The target was an Hpt domain-containing protein from Lentisphaerota.

Target sequence: MKQCCKDYLMEQFGDEDVVKEIYAEYANSIQEKLPEFESALASDDWPALDKLAHAVKGNALATGDTGLADVAIALRVAAKMSDKNTATTLFEQMKALAKEI

Starting minibinder sequence: MDEEDFEEDDFDEVMKRRLIRRVLRRPLEQGNVELLIKFLRWLRDHSPGAEEEVMEVIMGDEELRELLERLLREAQ

In silico complex, binder last:
């Protein structure tokens, strides 16, 4: 479990079992979305990419993963600008951060 | 940027419903009102209006509904 997430969730709940349950669902949600990001980027589907990045940002903030949330915020900007090179670079960063989950 | 960009961030709906279904059971079974309040507050902080979703999940799950009804009877 990422230390930043553990610190945040323990501060909110003070219950290790609840923290583990929330973190497990967070990890699962990110893994489920990675193929959807791949598909959106491959098809230049900027509205879909923006919607996916918005969901990742919300899930990451709720779990205390500010590093991944920052990448998701930047991905939303890249999607709104239809900037494929930047979006691809940011998605590679997101995948790297997701491995740490 | 359009007006949607000024809304507070929200959970992914799938993750939110899974969490409500899985996490809400423990405080209800235990009668742990403090933990229940912490969970509801956290949900609201990250998903404005989440209390409607909590009620939908509870009312759609017979076991959760019975746990809530028992807790409410014991509070009387």

All structures and binding effects described here were computed, not measured.

## Round 1: Asp10 to histidine

The first swap put histidine in place of the binder's Asp10, a loop residue that only grazed target His54 and Gly58. I'd call it neutral for predicted binding, and the starting design remained the parent sequence. The histidine just brushed target Gly58 and Asn59, so there was probably little to gain or lose.

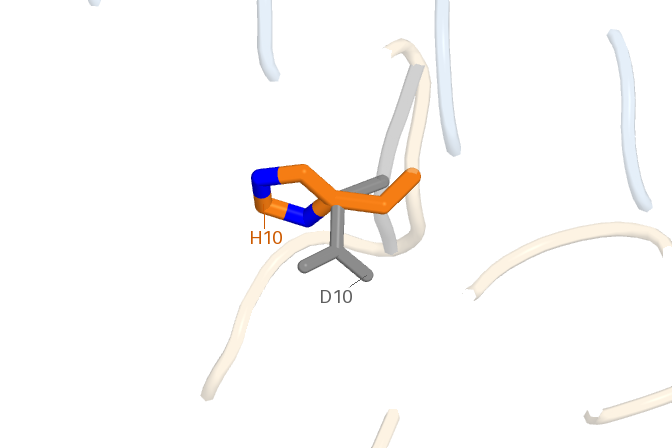
Histidine (orange) in place of binder Asp10 (gray), with no target residue (blue in the close-ups) near enough to draw. Only one of the repeated predictions is pictured each time, with dashes for its possible hydrogen bonds; a bond that most other predictions lack is treated as absent in the text.

## Round 2: Val23 to lysine

Lysine went in place of Val23, which sat in the binder's first helix against target Val18. This left the predicted hold looser, and valine stayed. The lysine formed a salt bridge with target Glu21, while binder Leu35 came away from target Asp15. I suspect the new ion pair could not repay the cost of fitting a long, charged side chain into a small nonpolar site.

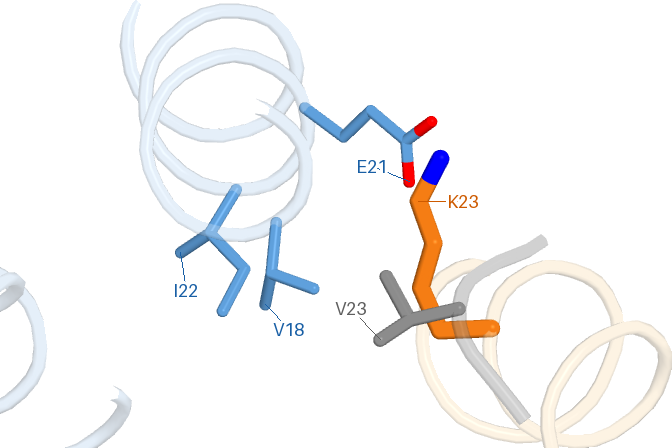
Lysine in place of binder Val23, with target Val18, Glu21 and Ile22.

## Round 3: His46 to glutamine

In the binder's second helix, glutamine went in place of His46, which hydrogen-bonded to target Tyr8 and rested on Ala62. The variant was predicted to bind about as well as the parent sequence and was not kept. Glutamine preserved the Ala62 contact without the hydrogen bond, suggesting that the bond contributed little.

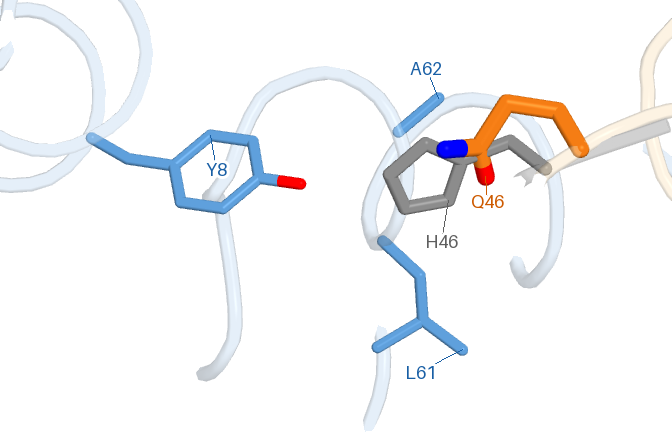
Glutamine in place of binder His46, with target Tyr8, Leu61 and Ala62.

## Round 4: Asp10 to tyrosine

Tyrosine was tried in place of binder Asp10, at the fringe of target His54 and Gly58. The modelled hold was essentially unchanged, so aspartate stayed. The ring only skimmed Gly58, apparently finding nowhere to bury itself, and binder Asp12 lost its backbone hydrogen bond to target Asn59 at no evident cost.

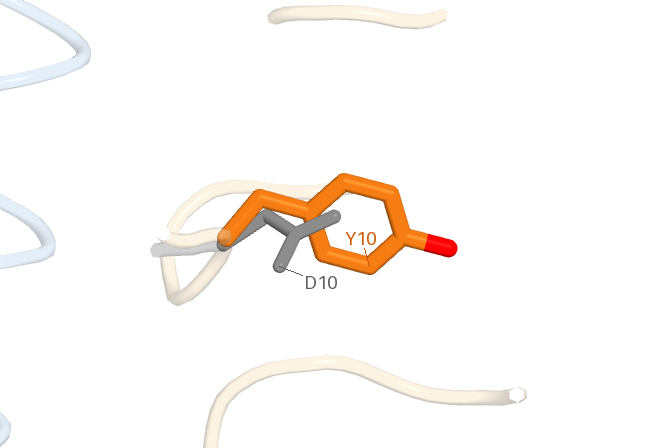
Tyrosine in place of binder Asp10, with no target residue near enough to draw.

## Round 5: Positions 15, 19, 26 and 38

The binder received lysine in place of Met15, asparagine in place of Leu19, and tyrosine in place of both Arg26 and Lys38. Met15 had nestled among target Glu25, Tyr26, Ser29 and Asn59, and Leu19 against target Ile22 and Glu25. Arg26 had paired with target Asp17, and Lys38 had lain on target Phe13.

I'd call this set a heavy loser for predicted binding, and it was dropped. The binder could not be placed reliably, leaving no new contacts to read. Making two nonpolar packing residues polar was a plausible cause, though no swap was isolated.

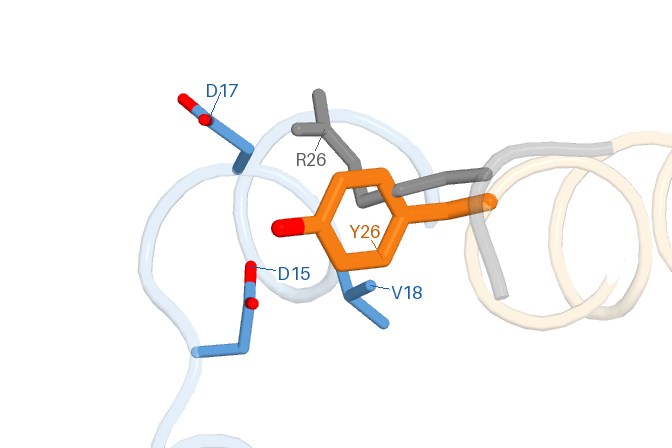
Tyrosine in place of binder Arg26, with the variant laid onto the parent's pose beside target Asp15, Asp17 and Val18.

## Round 6: Positions 12, 19, 38 and 46

Glutamine went in place of Asp12, a binder loop residue with a salt bridge to target Lys33 and a backbone hydrogen bond to Asn59. With it came tyrosine in place of Leu19 (on target Ile22 and Glu25), leucine in place of Lys38 (on target Phe13) and valine in place of His46 (at target Tyr8 and Ala62).

Together they left the predicted hold far looser, and the parent sequence stood. The binder docked differently, with Tyr19 at target Asp15 and Val18, and Leu38 on target Ile22, Glu25 and Tyr26. The glutamine and valine found no lasting partners. Losing the loop's salt bridge while reshaping both helix faces may have undone the original fit.

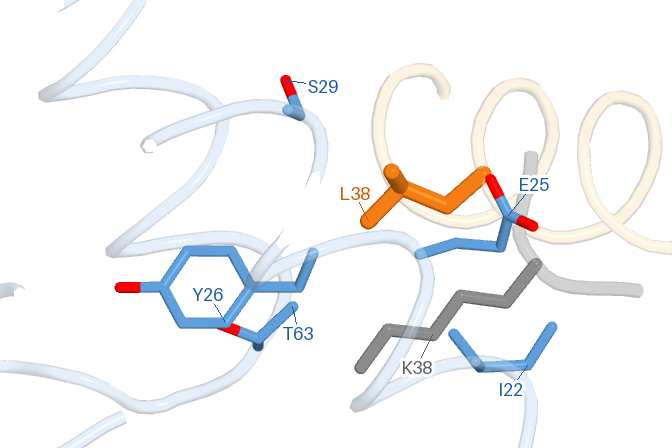
Leucine in place of binder Lys38, with the old binder laid onto the new pose near target Ile22, Glu25 and Tyr26.

## Round 7: Positions 10, 11, 18 and 23

The binder's loop took asparagine in place of Asp10, which grazed target His54 and Gly58, and histidine in place of Phe11, which covered target Ala62. Its first helix took glutamate in place of Arg18, which lay on target Glu25 and paired with Glu32, and alanine in place of Val23, the neighbour of target Val18.

This variant was predicted to be less able to bind and was set aside. The pose shifted: Asn10 and Glu18 had no stable contacts, His11 just reached target Lys51, and Ala23 scarcely met target Val18. Binder Arg22 and Arg26 picked up target Glu21 and Asp15, respectively, but binder Asp12 and Met15 lost contacts. Charge repulsion and reduced nonpolar packing could both have contributed.

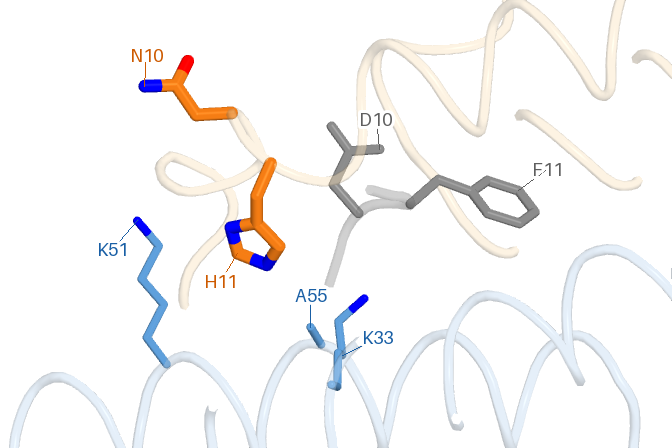
Histidine in place of binder Phe11 and asparagine in place of Asp10, with the old binder laid onto the new pose near target Lys33, Lys51 and Ala55.

## Round 8: Leu35 to lysine

Lysine went in place of Leu35, which leaned from the binder's second helix onto target Asp15 and Val18. The computed hold hardly changed, and leucine stayed. Lysine made a salt bridge with Asp15, and binder Asp12 gained contact with target Ala55, while binder Val23 lost Val18. The gains seemingly balanced the lost packing.

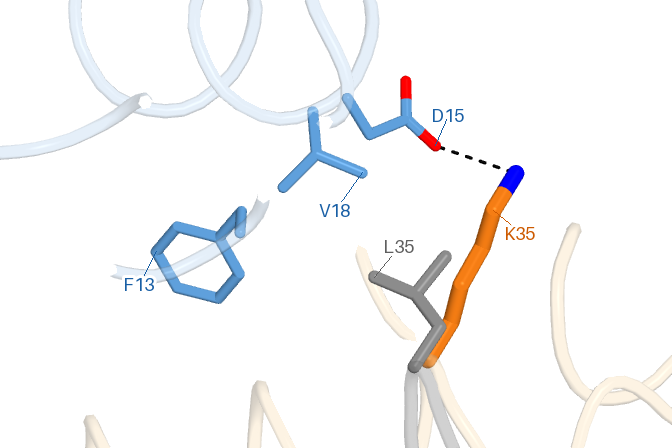
Lysine in place of binder Leu35, with target Phe13, Asp15 and Val18.

## Round 9: Trp42 to valine

Valine went in place of Trp42 in the binder's second helix. The tryptophan had touched target Gln12, Phe13, Ile22 and Ala62 and hydrogen-bonded to the Ala62 backbone. I'd call this swap a severe loser for predicted binding, and it was discarded. No trustworthy pose emerged. Valine can neither span that surface nor donate a side-chain hydrogen bond, so I inferred that the indole was an anchor.

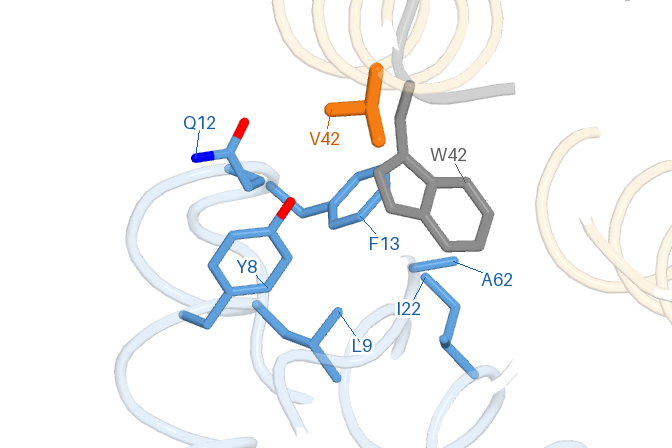
Valine in place of binder Trp42, with target Gln12, Phe13, Ile22 and Ala62.

## Round 10: Positions 10, 12, 15 and 39

The binder's loop received arginine in place of Asp10 (near target His54 and Gly58) and leucine in place of Asp12 (tied to target Lys33 and Asn59). Its helices received tryptophan in place of Met15 (among target Glu25, Tyr26, Ser29 and Asn59) and aspartate in place of Phe39 (against target Phe13).

These swaps left the modelled hold much looser, and none was kept. In a different pose, Arg10 paired with target Glu32, Leu12 brushed target Gly58, Asn59 and Ala62, and Asp39 had no steady partner. Trp15 lay on target Phe13 and Ala62, bonding to the backbone that binder Trp42 had used. Perhaps it was too bulky for the methionine's site, though the other swaps could equally have dislodged the binder.

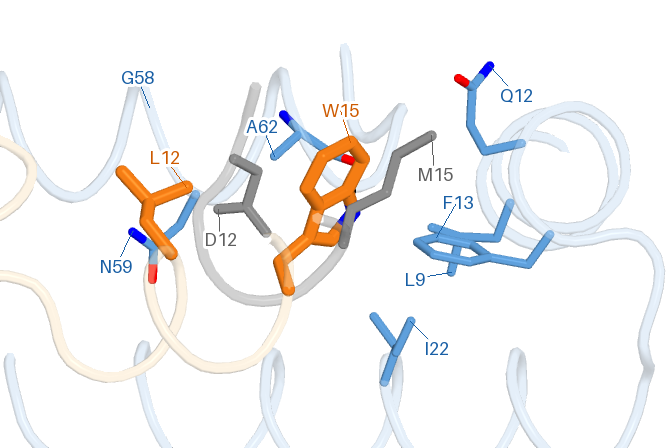
Tryptophan in place of binder Met15 and leucine in place of Asp12, with the old binder laid onto the new pose near target Phe13, Asn59 and Ala62.

## Round 11: Asp10 to asparagine

Asparagine alone went in place of binder Asp10, beside target His54 and Gly58. The variant was expected to be just as able to bind, and the parent sequence stood. Asparagine grazed Gly58, and binder Glu8 gained a backbone hydrogen bond to His54. This suggested that the loss in round 7 depended on the other swaps.

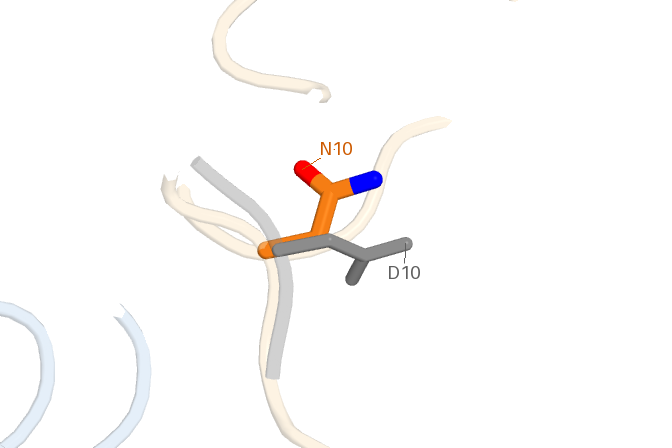
Asparagine in place of binder Asp10, with no target residue near enough to draw.

## Round 12: Positions 18, 26, 38 and 42

The binder's first helix took leucine in place of Arg18 and lysine in place of Arg26, the salt-bridge partners of target Glu32 and Asp17. The second took valine in place of Lys38, on target Phe13, and histidine in place of Trp42, among target Gln12, Phe13, Ile22 and Ala62.

With these swaps the predicted hold loosened sharply, and the set was rejected. There was no dependable pose to inspect. Given round 9, I suspected the missing tryptophan most, without being able to separate it from the rest.

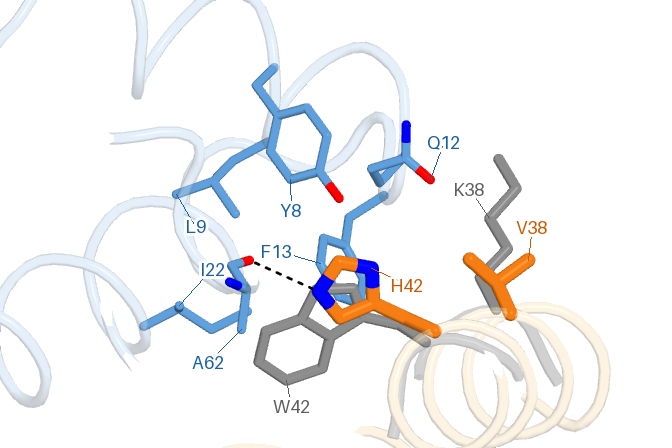
Histidine in place of binder Trp42 and valine in place of Lys38, with target Gln12, Phe13, Ile22 and Ala62.

## Round 13: Arg18 to isoleucine

Isoleucine went in place of binder Arg18, which lay along target Glu25 and paired with Glu32. I'd call it neutral for modelled binding, and arginine stayed. Isoleucine still rested on Glu25, and binder Asp12 gained contact with target Ala55. The Glu32 salt bridge looked dispensable, as solvent-exposed ion pairs often are.

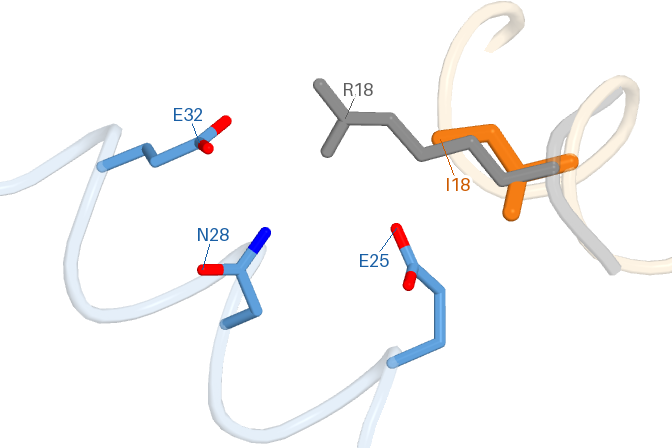
Isoleucine in place of binder Arg18, with target Glu25, Asn28 and Glu32.

## Round 14: Positions 9, 15, 26 and 38

The binder received asparagine in place of Asp9, a loop residue paired with target Lys57, and phenylalanine in place of Met15, among target Glu25, Tyr26, Ser29 and Asn59. It also took lysine in place of Arg26, opposite target Asp17, and arginine in place of Lys38, on target Phe13.

The set left the predicted hold tighter, and this variant became the parent sequence. Asn9 had no stable contact, Phe15 kept the methionine's neighbours, and Lys26 preserved the salt bridge. Arg38 stayed on target Phe13 and added a hydrogen bond to the target's Gln12 backbone. Binder Asp12 gained contact with target Ala55 and a further hydrogen bond to Asn59, while binder Arg22 met target Glu21. A rigid ring filling its site and arginine's longer reach were both plausible benefits, but the credit belonged to the group.

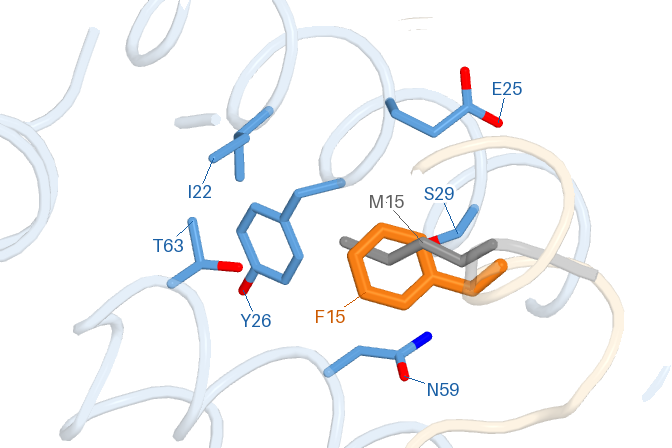
Phenylalanine in place of binder Met15, with target Glu25, Tyr26, Ser29 and Asn59.

## Round 15: Positions 7, 12, 18 and 38

The binder's loop took glutamine in place of Glu7, which brushed target His54, and serine in place of Asp12, which engaged target Lys33, Ala55 and Asn59. Its helices took glutamate in place of Arg18 (at target Glu25 and Glu32) and isoleucine in place of Arg38 (at target Gln12 and Phe13).

The variant was predicted to be far less able to bind and was dropped. Its placement was too uncertain to give contacts. My guess was that removing polar links while facing an acidic patch with another acid cost too much.

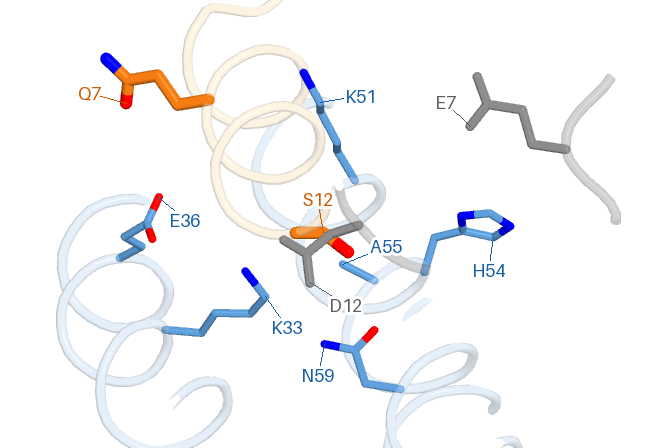
Serine in place of binder Asp12 and glutamine in place of Glu7, with the variant laid onto the parent's pose near target Lys33, His54, Ala55 and Asn59.

## Round 16: Leu19 to aspartate

Aspartate went in place of Leu19, which pressed from the binder's first helix onto target Ile22 and Glu25. The computed hold loosened greatly, and leucine stayed. The new carboxylate sat close to that of Glu25. Binder Phe15 slid from target Tyr26 and Ser29 toward Ile22, binder Asp12 lost target Ala55, and binder Asp10 engaged target His54. Repulsion and lost hydrophobic packing probably unseated the helix.

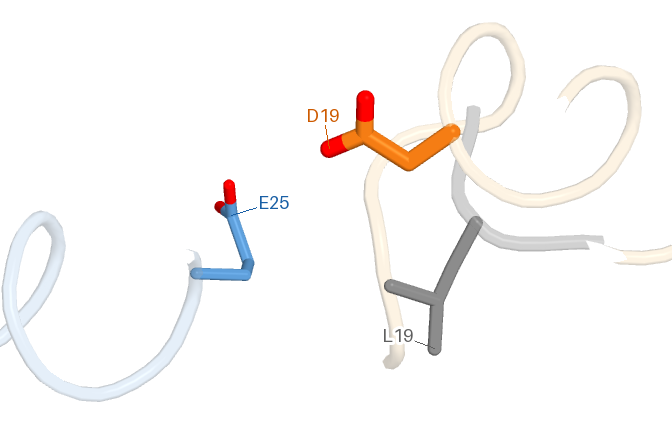
Aspartate in place of binder Leu19, with the old binder laid onto the new pose beside target Glu25.

## Round 17: Phe11 to methionine

Methionine went in place of Phe11, the binder loop residue covering target Ala62. I'd call it a winner for predicted binding, and it was carried forward. Methionine lay on the same alanine, while binder Asp12 lost its added hydrogen bond to target Asn59. The contacts did not explain the gain, though a flexible side chain may have fitted more comfortably.

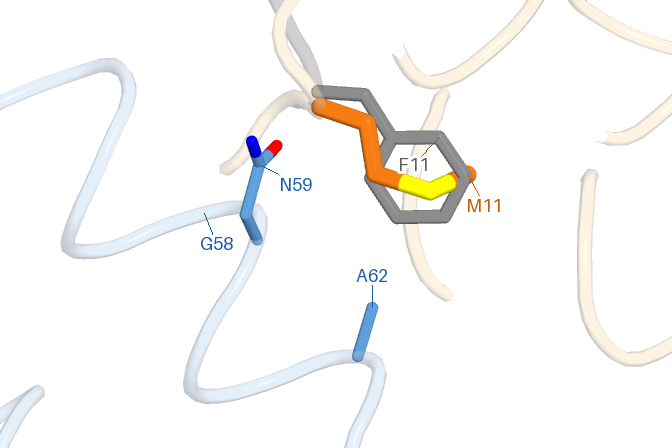
Methionine in place of binder Phe11, with target Gly58, Asn59 and Ala62.

## What the predictions favored

The best design carried Asn9, Met11, Phe15, Lys26 and Arg38. It had a confidently modelled interface and was predicted to bind better than the start.

Final sequence: MDEEDFEENDMDEVFKRRLIRRVLRKPLEQGNVELLIRFLRWLRDHSPGAEEEVMEVIMGDEELRELLERLLREAQ

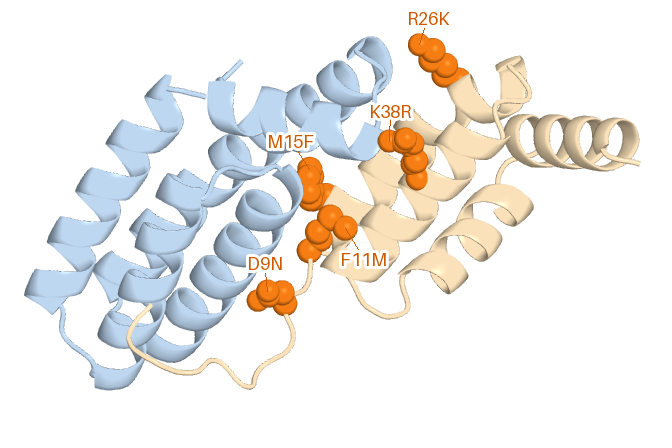
The whole final complex, with the target pale blue, the binder pale orange and side chains that differ from the start as orange spheres.

The predictions favored a nonpolar core, most clearly the binder's large Trp42 against target Phe13, Ile22 and Ala62, and its Leu19 against target Ile22 and Glu25. Around these, the best binder had an aromatic Phe15 by target Tyr26, Phe39 on target Phe13, a compact Val23 on target Val18 and a flexible Met11 on target Ala62. Positions 15 and 39 were never tested alone.

Beyond the core, the favored design matched charges. Binder Arg18, Arg22 and Lys26 faced the target's acids from Asp15 to Glu32, and binder Asp12 paired with target Lys33, while binder Arg38 reached the target's Gln12 backbone. Support for these came from modelled contacts and grouped swaps. Binder positions 10, 18, 35 and 46 tolerated the single swaps tried without improving.

The predictions argued against shrinking binder Trp42, putting an acid at position 19 or putting lysine at position 23. Less certainly, they disfavored replacing Asp12 or placing glutamate at position 18, changes seen only in losing combinations.